# Fitting an antibody to an acidic patch on a ferredoxin

How can an antibody cover a surface where acidic and hydrophobic groups sit side by side? Nonpolar side chains favor burial, but a carboxylate removed from water needs new polar partners. The target is the bifunctional 3-phenylpropionate/cinnamic acid dioxygenase ferredoxin subunit from Actinomycetes, and the binder is an antibody Fv.

Target sequence: MTYVKVCPLADVPADGALAVEVGDTPVAIARSGEDLYALNDICSHAEVSLSEGEVYDGTIECWLHGSCFDLRTGKPTNPPATQPVATYKVKVEDGDVYVSLGSDD

Starting design: VH: QVQLQESGPGLVKPSETLSLTCTVSGFSIRYSGWHWVRQAPGKGLEWLGVIANSTQIYYNTPFTSRLTISVDTSKNQFSLKLSSVTAADTAVYYCARLHQFVFPHWGQGTLVTVSS VL: EIVLTQSPDFQSVTPKEKVTITCRASQSVRNRLHWYQQKPDQSPKLLIKHATTLESGIPSRFSGSGSGTDFTLTINSLEAEDAATYYCQQTITIYTTFGQGTKLEIK

The two are predicted to dock like this:
């Protein structure tokens, strides 16, 4: 597991999301309450950025057609999306956010 | 700091095409919703349309036959063309970024006058 | 199309008074109703997002309330710099719309 530092924790809005990149992979860092999540930032339905949407009730809502994705699993909670988005491992060390895409190096 | 700046001719003749460009700096244009809004002198805000990418483009109903919005990701710009203009199209034209269902970032606006 | 109707269109107000502006949606917009302030020759400025949430940097005298179809922007103690035109906006769909605006002037 290779973790990459992506941003300070303070940059992630409370109950919100921040777009970052891990290599060429767009990642949404979502904060819901005291929990932190990392997902692929590209909505599986319309290929727009999920971090441009809204975080609430353990979901992130795509701004284009209103599909929500569960932050823990990446599964859509309502149509029109039918496919999950990838989720990634995230941790905080010394006030910074780290993400692992889960690939072998 | 996301910044948006409208540019284009300030005067357009009736029946011709109004053409504007919004240049985005401090943020990549990819994957966001990029909007055009106009305001006729002394009037309210009127939404024109949005582009997210080459296949996700939506226009306000009265403009569907005359309005084209496009994006050039290599220049970090998006553009508006409004055909067959009349004096009713005289307005300040704003570009705006949608972020988390609101418009926190607007261009300064550019006045376009349609006159002979 | 979701129509947003603001009331009043115009109000002349005295400093330190409480001002209330309403916005009624033609159908439910849940909490996807936002308020903007626009001063002459300036771009709109976001004040309140998602019906009730104050945007960072906006004075606490501004507040928003409501959900569904009926929304209110309140200025609890008006200051001279609050003279402006106020717009509500819905973003429940990608076909966003604005109210017609409410102009506030200082007496």
């Amino acid at each position: 597991m290779t973790y990459v530092k992506v941003c300070p924790l303070a940059d992630v809005p409370a109950d919100g999301a921040l777009a970052v990149e891990v290599g060429d992979t767009p990642v949404a860092i979502a904060r819901s309450g005291e929990d932190l999540y990392a997902l692929n930032d590209i909505c599986s339905h319309a290929e727009v950025s999920l971090s441009e949407g809204e975080v609430y009730d353990g979901t992130i809502e795509c701004w284009l057609h209103g599909s929500c994705f569960d932050l823990r699993t990446g599964k859509p909670t309502n149509p029109p999306a039918t496919q999950p988005v990838a989720t990634y491992k995230v941790k905080v060390e010394d006030g910074d956010v780290y993400v692992s895409l889960g690939s072998d190096d | 700091q996301v910044q948006l700046q409208e540019s284009g001719p300030g005067l357009v003749k009736p029946s011709e095409t109004l053409s504007l460009t919004c240049t985005v700096s401090g943020f990549s244009i990819r994957y966001s919703g990029w909007h055009w809004v106009r305001q006729a002198p002394g009037k309210g805000l009127e939404w024109l349309g949005v582009i997210a990418n080459s296949t996700q483009i939506y226009y306000n109903t009265p403009f569907t036959s005359r309005l084209t919005i496009s994006v050039d990701t290599s220049k970090n710009q998006f553009s508006l063309k409004l055909s067959s203009v009349t004096a009713a199209d005289t307005a300040v034209y704003y570009c705006a970024r949608l972020h988390q269902f609101v418009f926190p970032h607007w261009g300064q606006g550019t006045l376009v006058t349609v006159s002979s | 199309e979701i129509v947003l109707t603001q009331s009043p269109d115009f109000q002349s107000v005295t400093p330190k008074e409480k001002v209330t502006i309403t916005c009624r949606a033609s159908q439910s917009v849940r909490n996807r109703l936002h308020w903007y302030q626009q001063k002459p020759d300036q771009s709109p400025k976001l004040l309140i997002k998602h019906a009730t949430t104050l945007e960072s940097g906006i004075p606490s005298r501004f507040s928003g309330s409501g959900s569904g179809t009926d929304f209110t922007l309140t200025i609890n103690s008006l200051e001279a710099e609050d003279a402006a035109t106020y717009y509500c906006q819905q973003t429940i769909t990608i076909y966003t719309t604005f109210g017609q605006g409410t102009k506030l002037e200082i007496k």

All structures and binding effects here, however plausible, are computed rather than measured. Each variant is made from the incumbent, the best design so far, and compared with it. Binder residues are marked VH or VL, and numbering runs sequentially along each chain rather than following an antibody scheme.

## Variant 1

What follows from VH Y31->F with VL R30->Y?

Affinity is expected to stay about the same, so the starting design remains the incumbent. In CDR-H1, VH F31 still touches target S49 but loses the backbone hydrogen bond to it and the packing against target I42 and V48. VL Y30 gives up a salt bridge to target E61. The contacts do not explain why these losses cost so little.

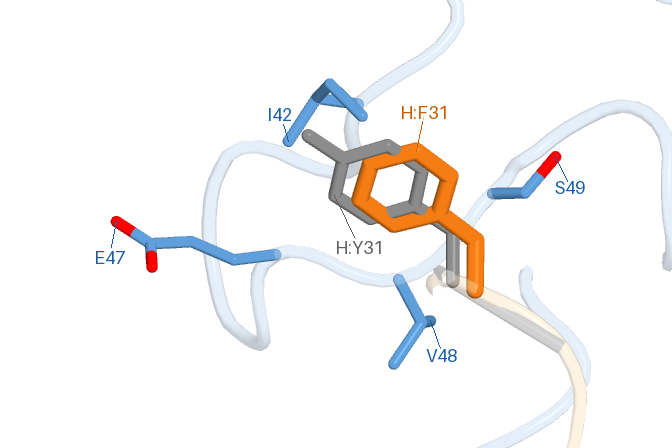
VH Y31->F beside target I42, V48 and S49, with the old side chain gray, the new one orange and target residues blue. In every panel, a dashed line is a polar contact in that particular model; the text goes by what most predictions agree on, which may be fewer bonds.

## Variant 2

How does VH Y31->H fare with VH F101->L?

The pair is expected to reduce affinity. In the incumbent, VH Y31 lies against target I42, V48 and S49, while VH F101 in CDR-H3 covers target G53, E54, E61 and W63. The variant cannot be placed reliably, so poorer coverage by smaller side chains is only an inference.

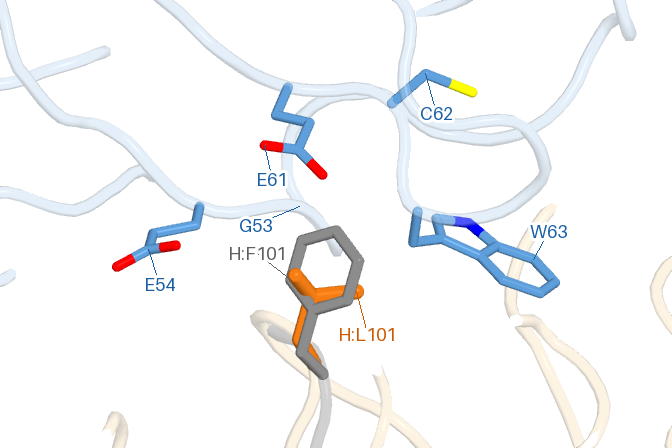
VH F101->L near target G53, E54, E61 and W63.

## Variant 3

What if VH Y31->F accompanies VH S32->G?

Reduced affinity is expected, and the binding geometry is uncertain. Glycine lacks the hydroxyl of VH S32, which may cost the hydrogen bond to target E52, although the neighboring substitution could also contribute.

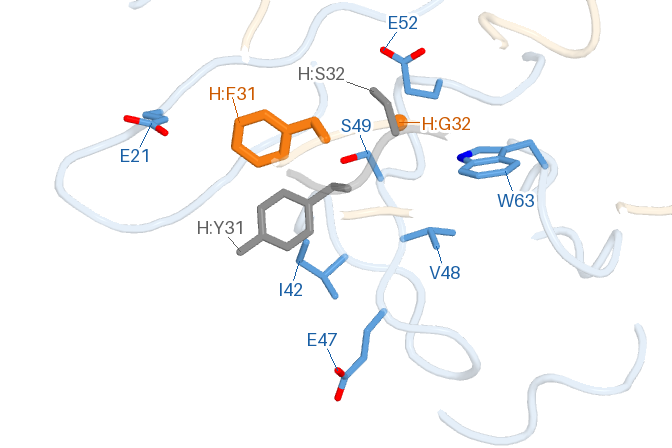
VH Y31->F and VH S32->G with target I42, V48, S49 and E52.

## Variant 4

What do VH F101->Q and VL I94->V do together?

They are expected to reduce affinity. No dependable complex emerges, but glutamine puts a flexible amide where a ring meets target W63, and valine shortens the CDR-L3 side chain touching target L64. Either could loosen hydrophobic packing.

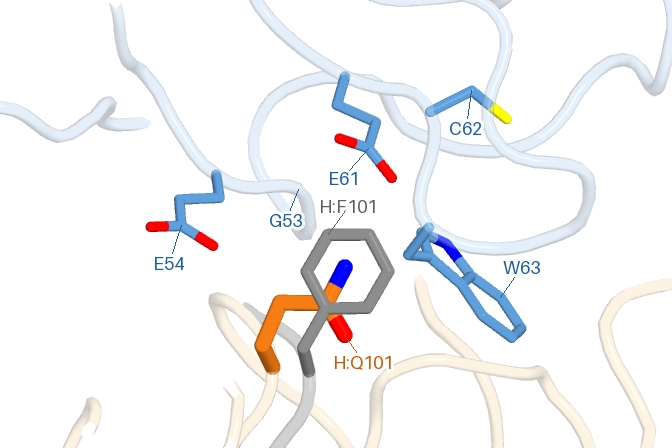
VH F101->Q beside target E54, E61 and W63.

## Variant 5

What is the effect of VH Q56->V with VH R97->K?

Predicted affinity hardly moves, and the incumbent stays. VH V56 in CDR-H2 still rests against target L64, and VH K97 keeps the salt bridge to target E52. Each replacement apparently does the same job, with lysine supplying arginine's positive charge.

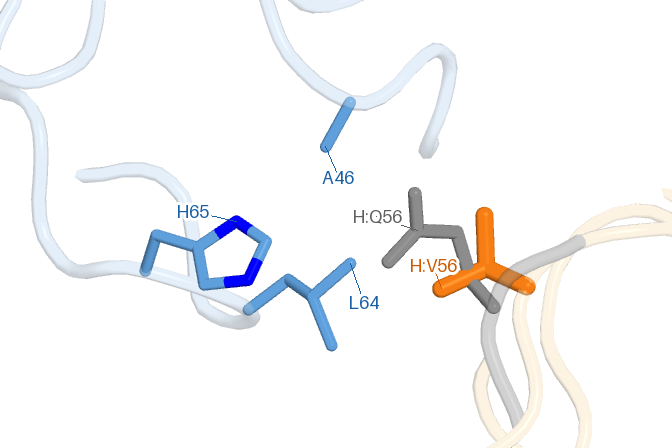
VH Q56->V near target A46, L64 and H65.

## Variant 6

How does the design respond to VH F101->P and VL I94->M?

Little change in affinity is expected, so neither is kept. VH P101 only grazes target E52, G53 and E54. However, VL M94 reaches target H65 as well as L64, and VL R32 gains packing against target E54. These gains may offset the missing aromatic ring.

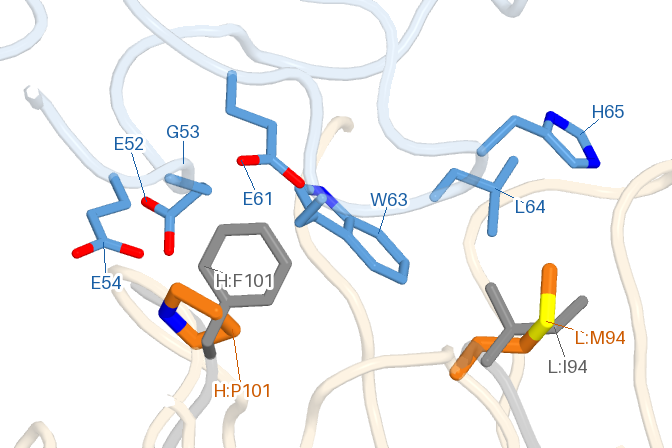
VH F101->P and VL I94->M with target G53, E54, W63, L64 and H65.

## Variant 7

What comes of VH Q100->I with VH F101->V?

This combination is expected to reduce affinity. The incumbent's VH Q100 forms a backbone-to-backbone hydrogen bond with target E52. Adjacent beta-branched residues might distort that arrangement, and valine offers target W63 less surface, but there is no trustworthy structure to confirm either idea.

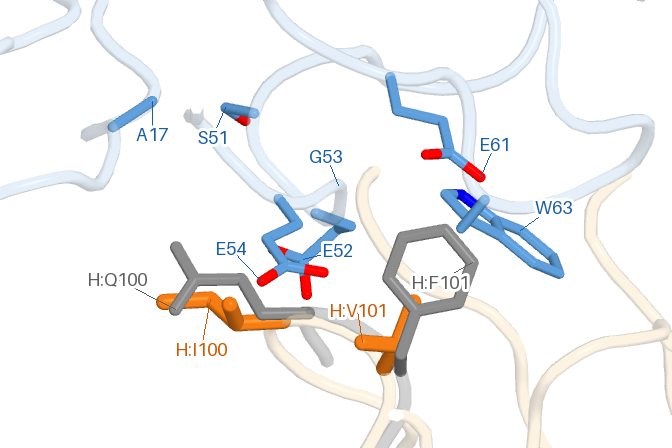
VH Q100->I and VH F101->V near target E52, G53, E54 and W63.

## Variant 8

What happens with VH H99->Y and VL R30->W?

The pair is expected to enhance affinity, and this variant becomes the incumbent. VH Y99 loses histidine's hydrogen bond to target E52 but still lies against that residue. In CDR-L1, VL W30 trades the salt bridge to target E61 for contact with target Y56. Burying aromatic surface may repay the lost polar interactions, though the two contributions cannot be separated.

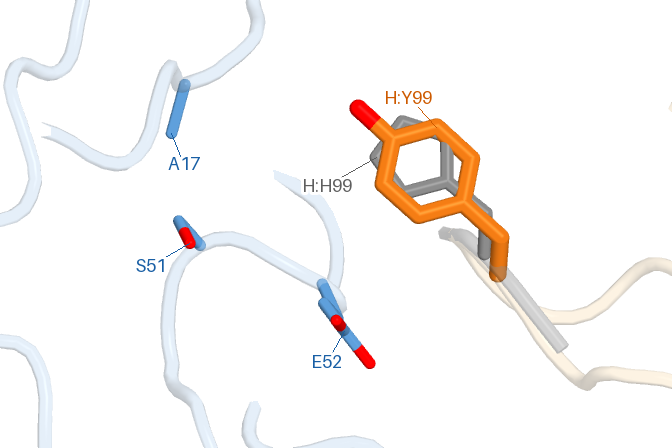
VH H99->Y beside target A17, S51 and E52.

## Variant 9

Where do VH Y99->L and VL R32->G lead?

They are expected to reduce affinity sharply, and the binder's placement becomes unreliable. Glycine cannot reproduce the salt bridges from VL R32 to target E54 and E61, while leucine removes the ring beside target E52. Unpartnered carboxylates are one plausible cost.

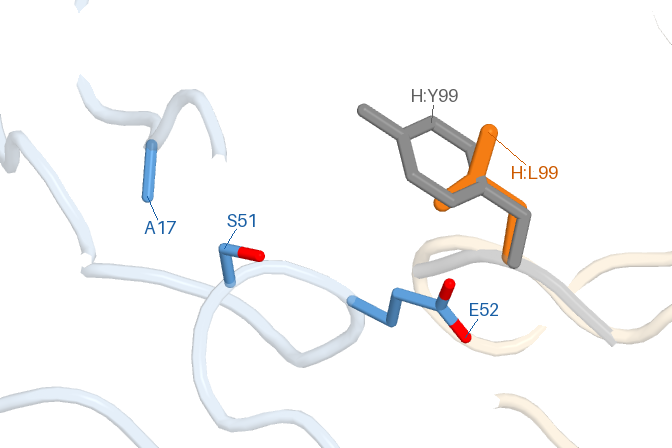
VH Y99->L, overlaid on the incumbent's pose, near target A17, S51 and E52.

## Variant 10

How does VH S32->G perform alongside VH S54->R?

A large reduction in affinity is expected, with no well-defined complex. The serine that bonds to target E52 is again removed. VH S54 has no steady contact to lose, so arginine's role is unclear, but extra positive charge evidently does not guarantee a gain.

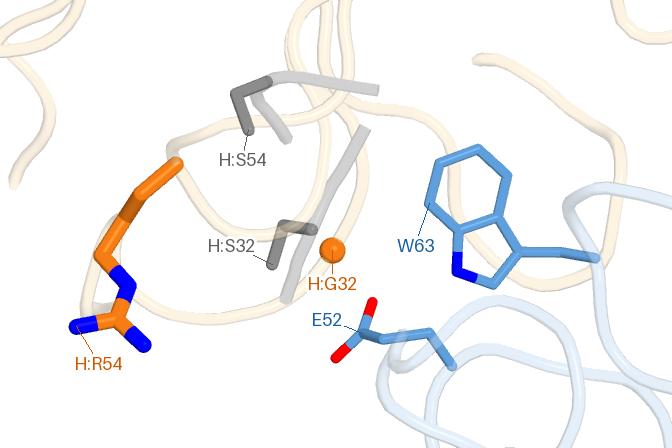
VH S32->G and VH S54->R with target E52 and W63.

## Variant 11

What results from VL R32->Y with VL I94->L?

Predicted affinity falls steeply. Tyrosine has no positive charge for target E54 and E61, and leucine reshapes a side chain that touches target W63 and L64 in this incumbent. With the geometry unresolved, both explanations are tentative, though lost charge also fits variant 9.

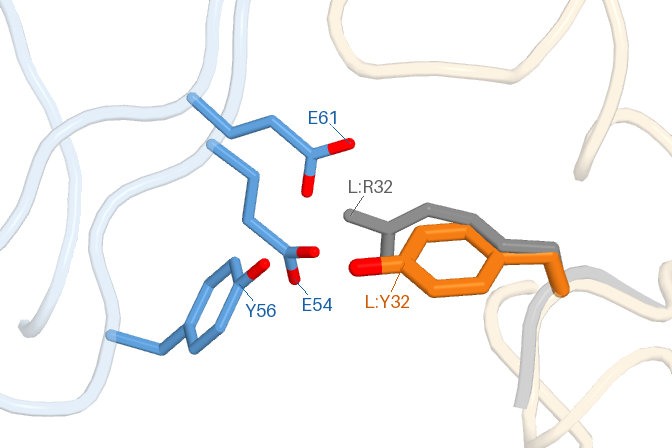
VL R32->Y, superimposed on the incumbent's pose, beside target E54, Y56 and E61.

## Variant 12

What about VH A52->K with VH Y99->N?

These substitutions are expected to reduce affinity greatly. The methyl group of VH A52 sits against target W63, where a long, charged lysine may not fit. Asparagine also removes the ring covering target E52. The model settles on no reliable arrangement.

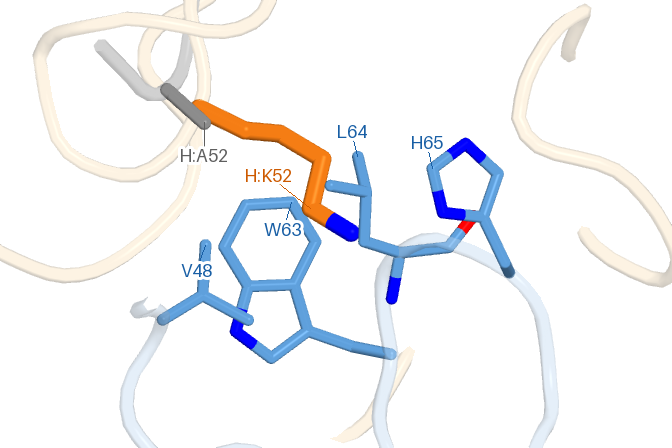
VH A52->K, placed in the incumbent's pose, near target V48, W63, L64 and H65.

## Variant 13

How do VH Y31->I and VH A52->V affect the design?

Much lower affinity is expected. Both replacements are hydrophobic, so shape may be the difficulty: isoleucine lacks the flat ring beside target I42 and V48, and valine could crowd target W63. The variant's own contacts remain uncertain.

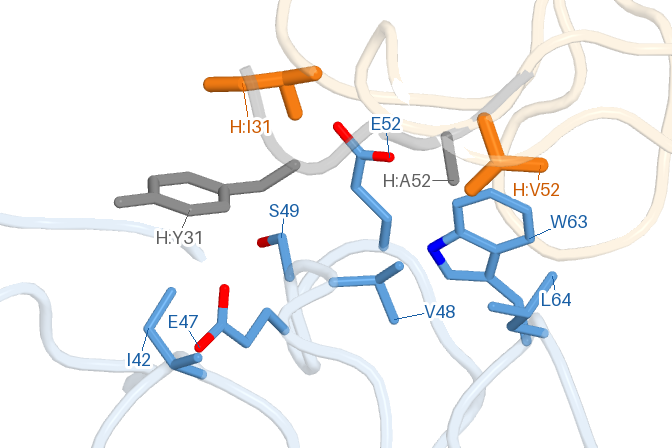
VH Y31->I and VH A52->V with target I42, V48, S49 and W63.

## Variant 14

What does VH Y58->R do alongside VH F101->H?

Expected affinity is essentially unchanged, and the incumbent stands. VH R58 preserves the packing against target L64 and the hydrogen bond to target H65. VH H101 keeps target E61 and W63 covered, though no longer G53 and E54. Elsewhere, VH V50 reaches target W63, and VH Q56 replaces VH Y31 against target V48, so gains and losses may balance.

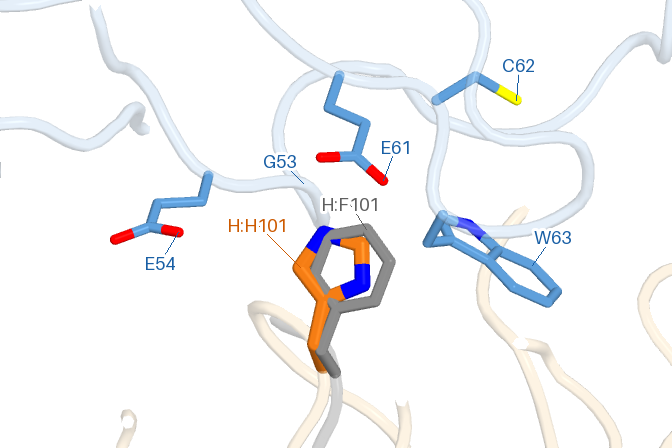
VH F101->H beside target G53, E54, E61 and W63.

## Variant 15

What follows from VH N53->I with VL W30->I?

The pair is expected to reduce affinity severely, leaving no credible binding geometry. VH N53 only brushes target E47 and V48, but a branched replacement could strain CDR-H2. VL I30 lacks the broad indole that meets target Y56. Either substitution may contribute.

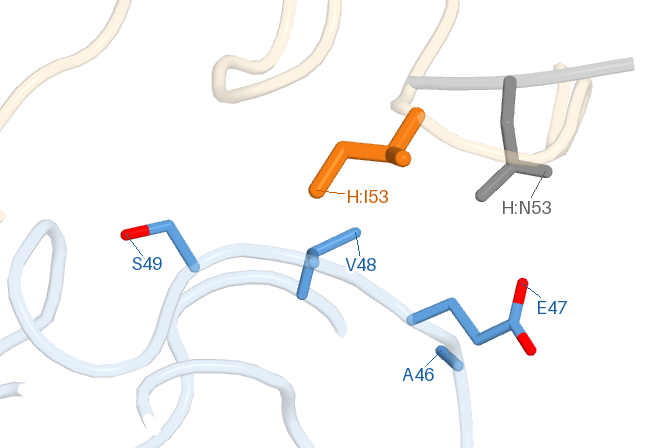
VH N53->I, overlaid on the incumbent's pose, near target A46, E47, V48 and S49.

## Variant 16

How does VH Y31->F fare with VH N53->G?

Enhanced affinity is expected, and both substitutions enter the incumbent. This time VH F31 retains the packing against target I42, V48 and S49, along with the backbone hydrogen bond. VH G53 skims target E47, V48 and W63. VH A52 gains contact with target L64, while VH Q56 loosens from target A46 and L64. Glycine may let CDR-H2 settle differently, although it is not tested alone.

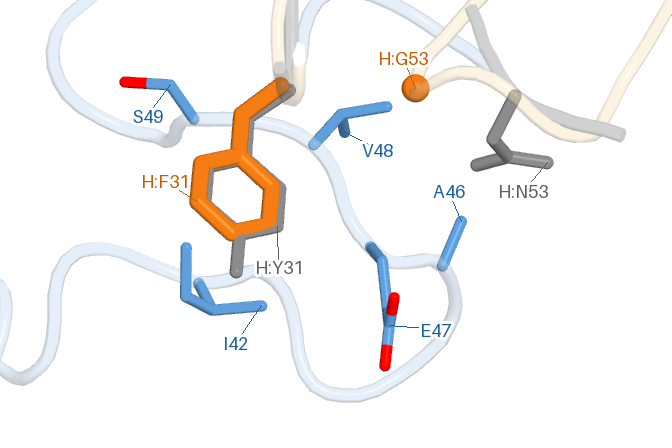
VH Y31->F and VH N53->G with target I42, E47, V48 and S49.

## Variant 17

What is the effect of VH Q56->W with VH L98->I?

Affinity is expected to hold roughly level, so neither is carried forward. Where glutamine makes only glancing contact, VH W56 spreads over target H45, A46, L64 and H65 and hydrogen-bonds to the target A46 backbone. VH I98 still meets target W63, and VH Q100 gains a bond to the target S51 backbone. Packing lost by VH F31, Y58 and F101, against target S49, L64 and G53 respectively, may cancel these gains.

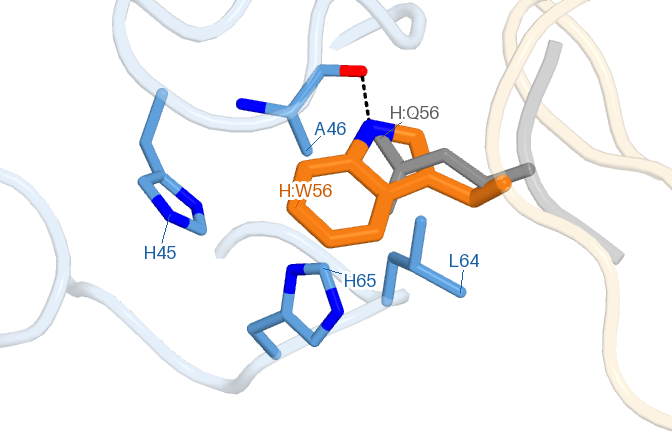
VH Q56->W beside target H45, A46, L64 and H65.

## Variant 18

What happens with VH F31->Y and VH Q100->R?

Together they are expected to enhance affinity greatly, giving a new incumbent. VH Y31 makes the same contacts as phenylalanine. VH R100 keeps the backbone bond to target E52, shifts its packing from target G53 to E54, and adds a hydrogen bond to the target D15 backbone. It also takes over the salt bridge to target E54 from VL R32. Giving target E54 and E61 an arginine each may explain the gain, but neither substitution is isolated.

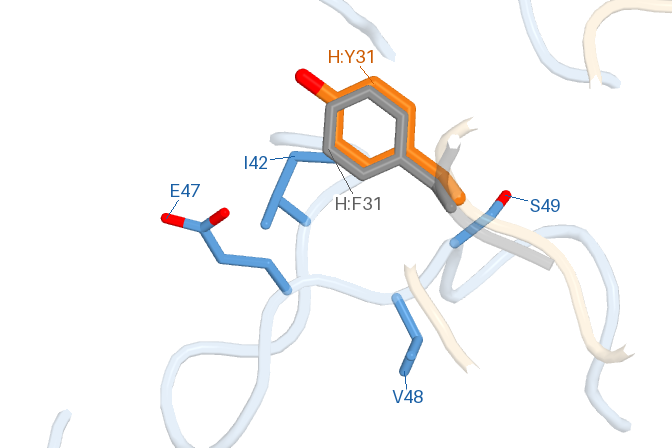
VH F31->Y near target I42, E47, V48 and S49.

## What this target wants

Variant 18 is the best overall, with predicted affinity far above that of the starting design and a confidently modelled interface. It carries VH N53->G, VH H99->Y, VH Q100->R and VL R30->W.

Final design: VH: QVQLQESGPGLVKPSETLSLTCTVSGFSIRYSGWHWVRQAPGKGLEWLGVIAGSTQIYYNTPFTSRLTISVDTSKNQFSLKLSSVTAADTAVYYCARLYRFVFPHWGQGTLVTVSS VL: EIVLTQSPDFQSVTPKEKVTITCRASQSVWNRLHWYQQKPDQSPKLLIKHATTLESGIPSRFSGSGSGTDFTLTINSLEAEDAATYYCQQTITIYTTFGQGTKLEIK

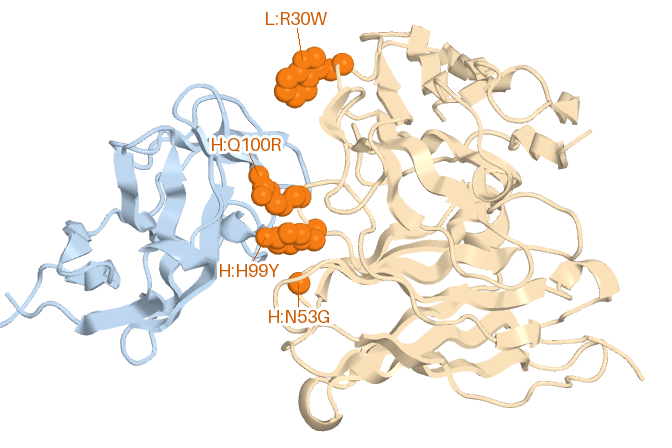
The final complex, with the target pale blue, the binder pale orange and side chains that differ from the start as orange spheres.

The predictions favor well-placed partners for the acids. Target E52 receives a hydrogen bond from VH S32 and a positive charge from VH R97, where lysine also appears adequate. Target E54 pairs with VH R100 and VL H50, and target E61 with VL R32.

Around these, they favor aromatic surfaces: tyrosine or phenylalanine at VH 31 against target I42 and V48, VH Y99 over target E52, and VL W30 against target Y56. Target W63 and L64 suit a nonpolar cover formed by VH A52, L98 and F101 with VL I94, while VH 58 supplies a hydrogen bond to target H65. Small residues appear preferable at VH 52 and 53.

The predictions disfavor variants that remove VH S32 or VL R32, enlarge VH A52, or put leucine, valine or glutamine at VH 101, although histidine and proline are tolerated there in the combinations tried. Because substitutions always come in pairs, each of these preferences remains an inference.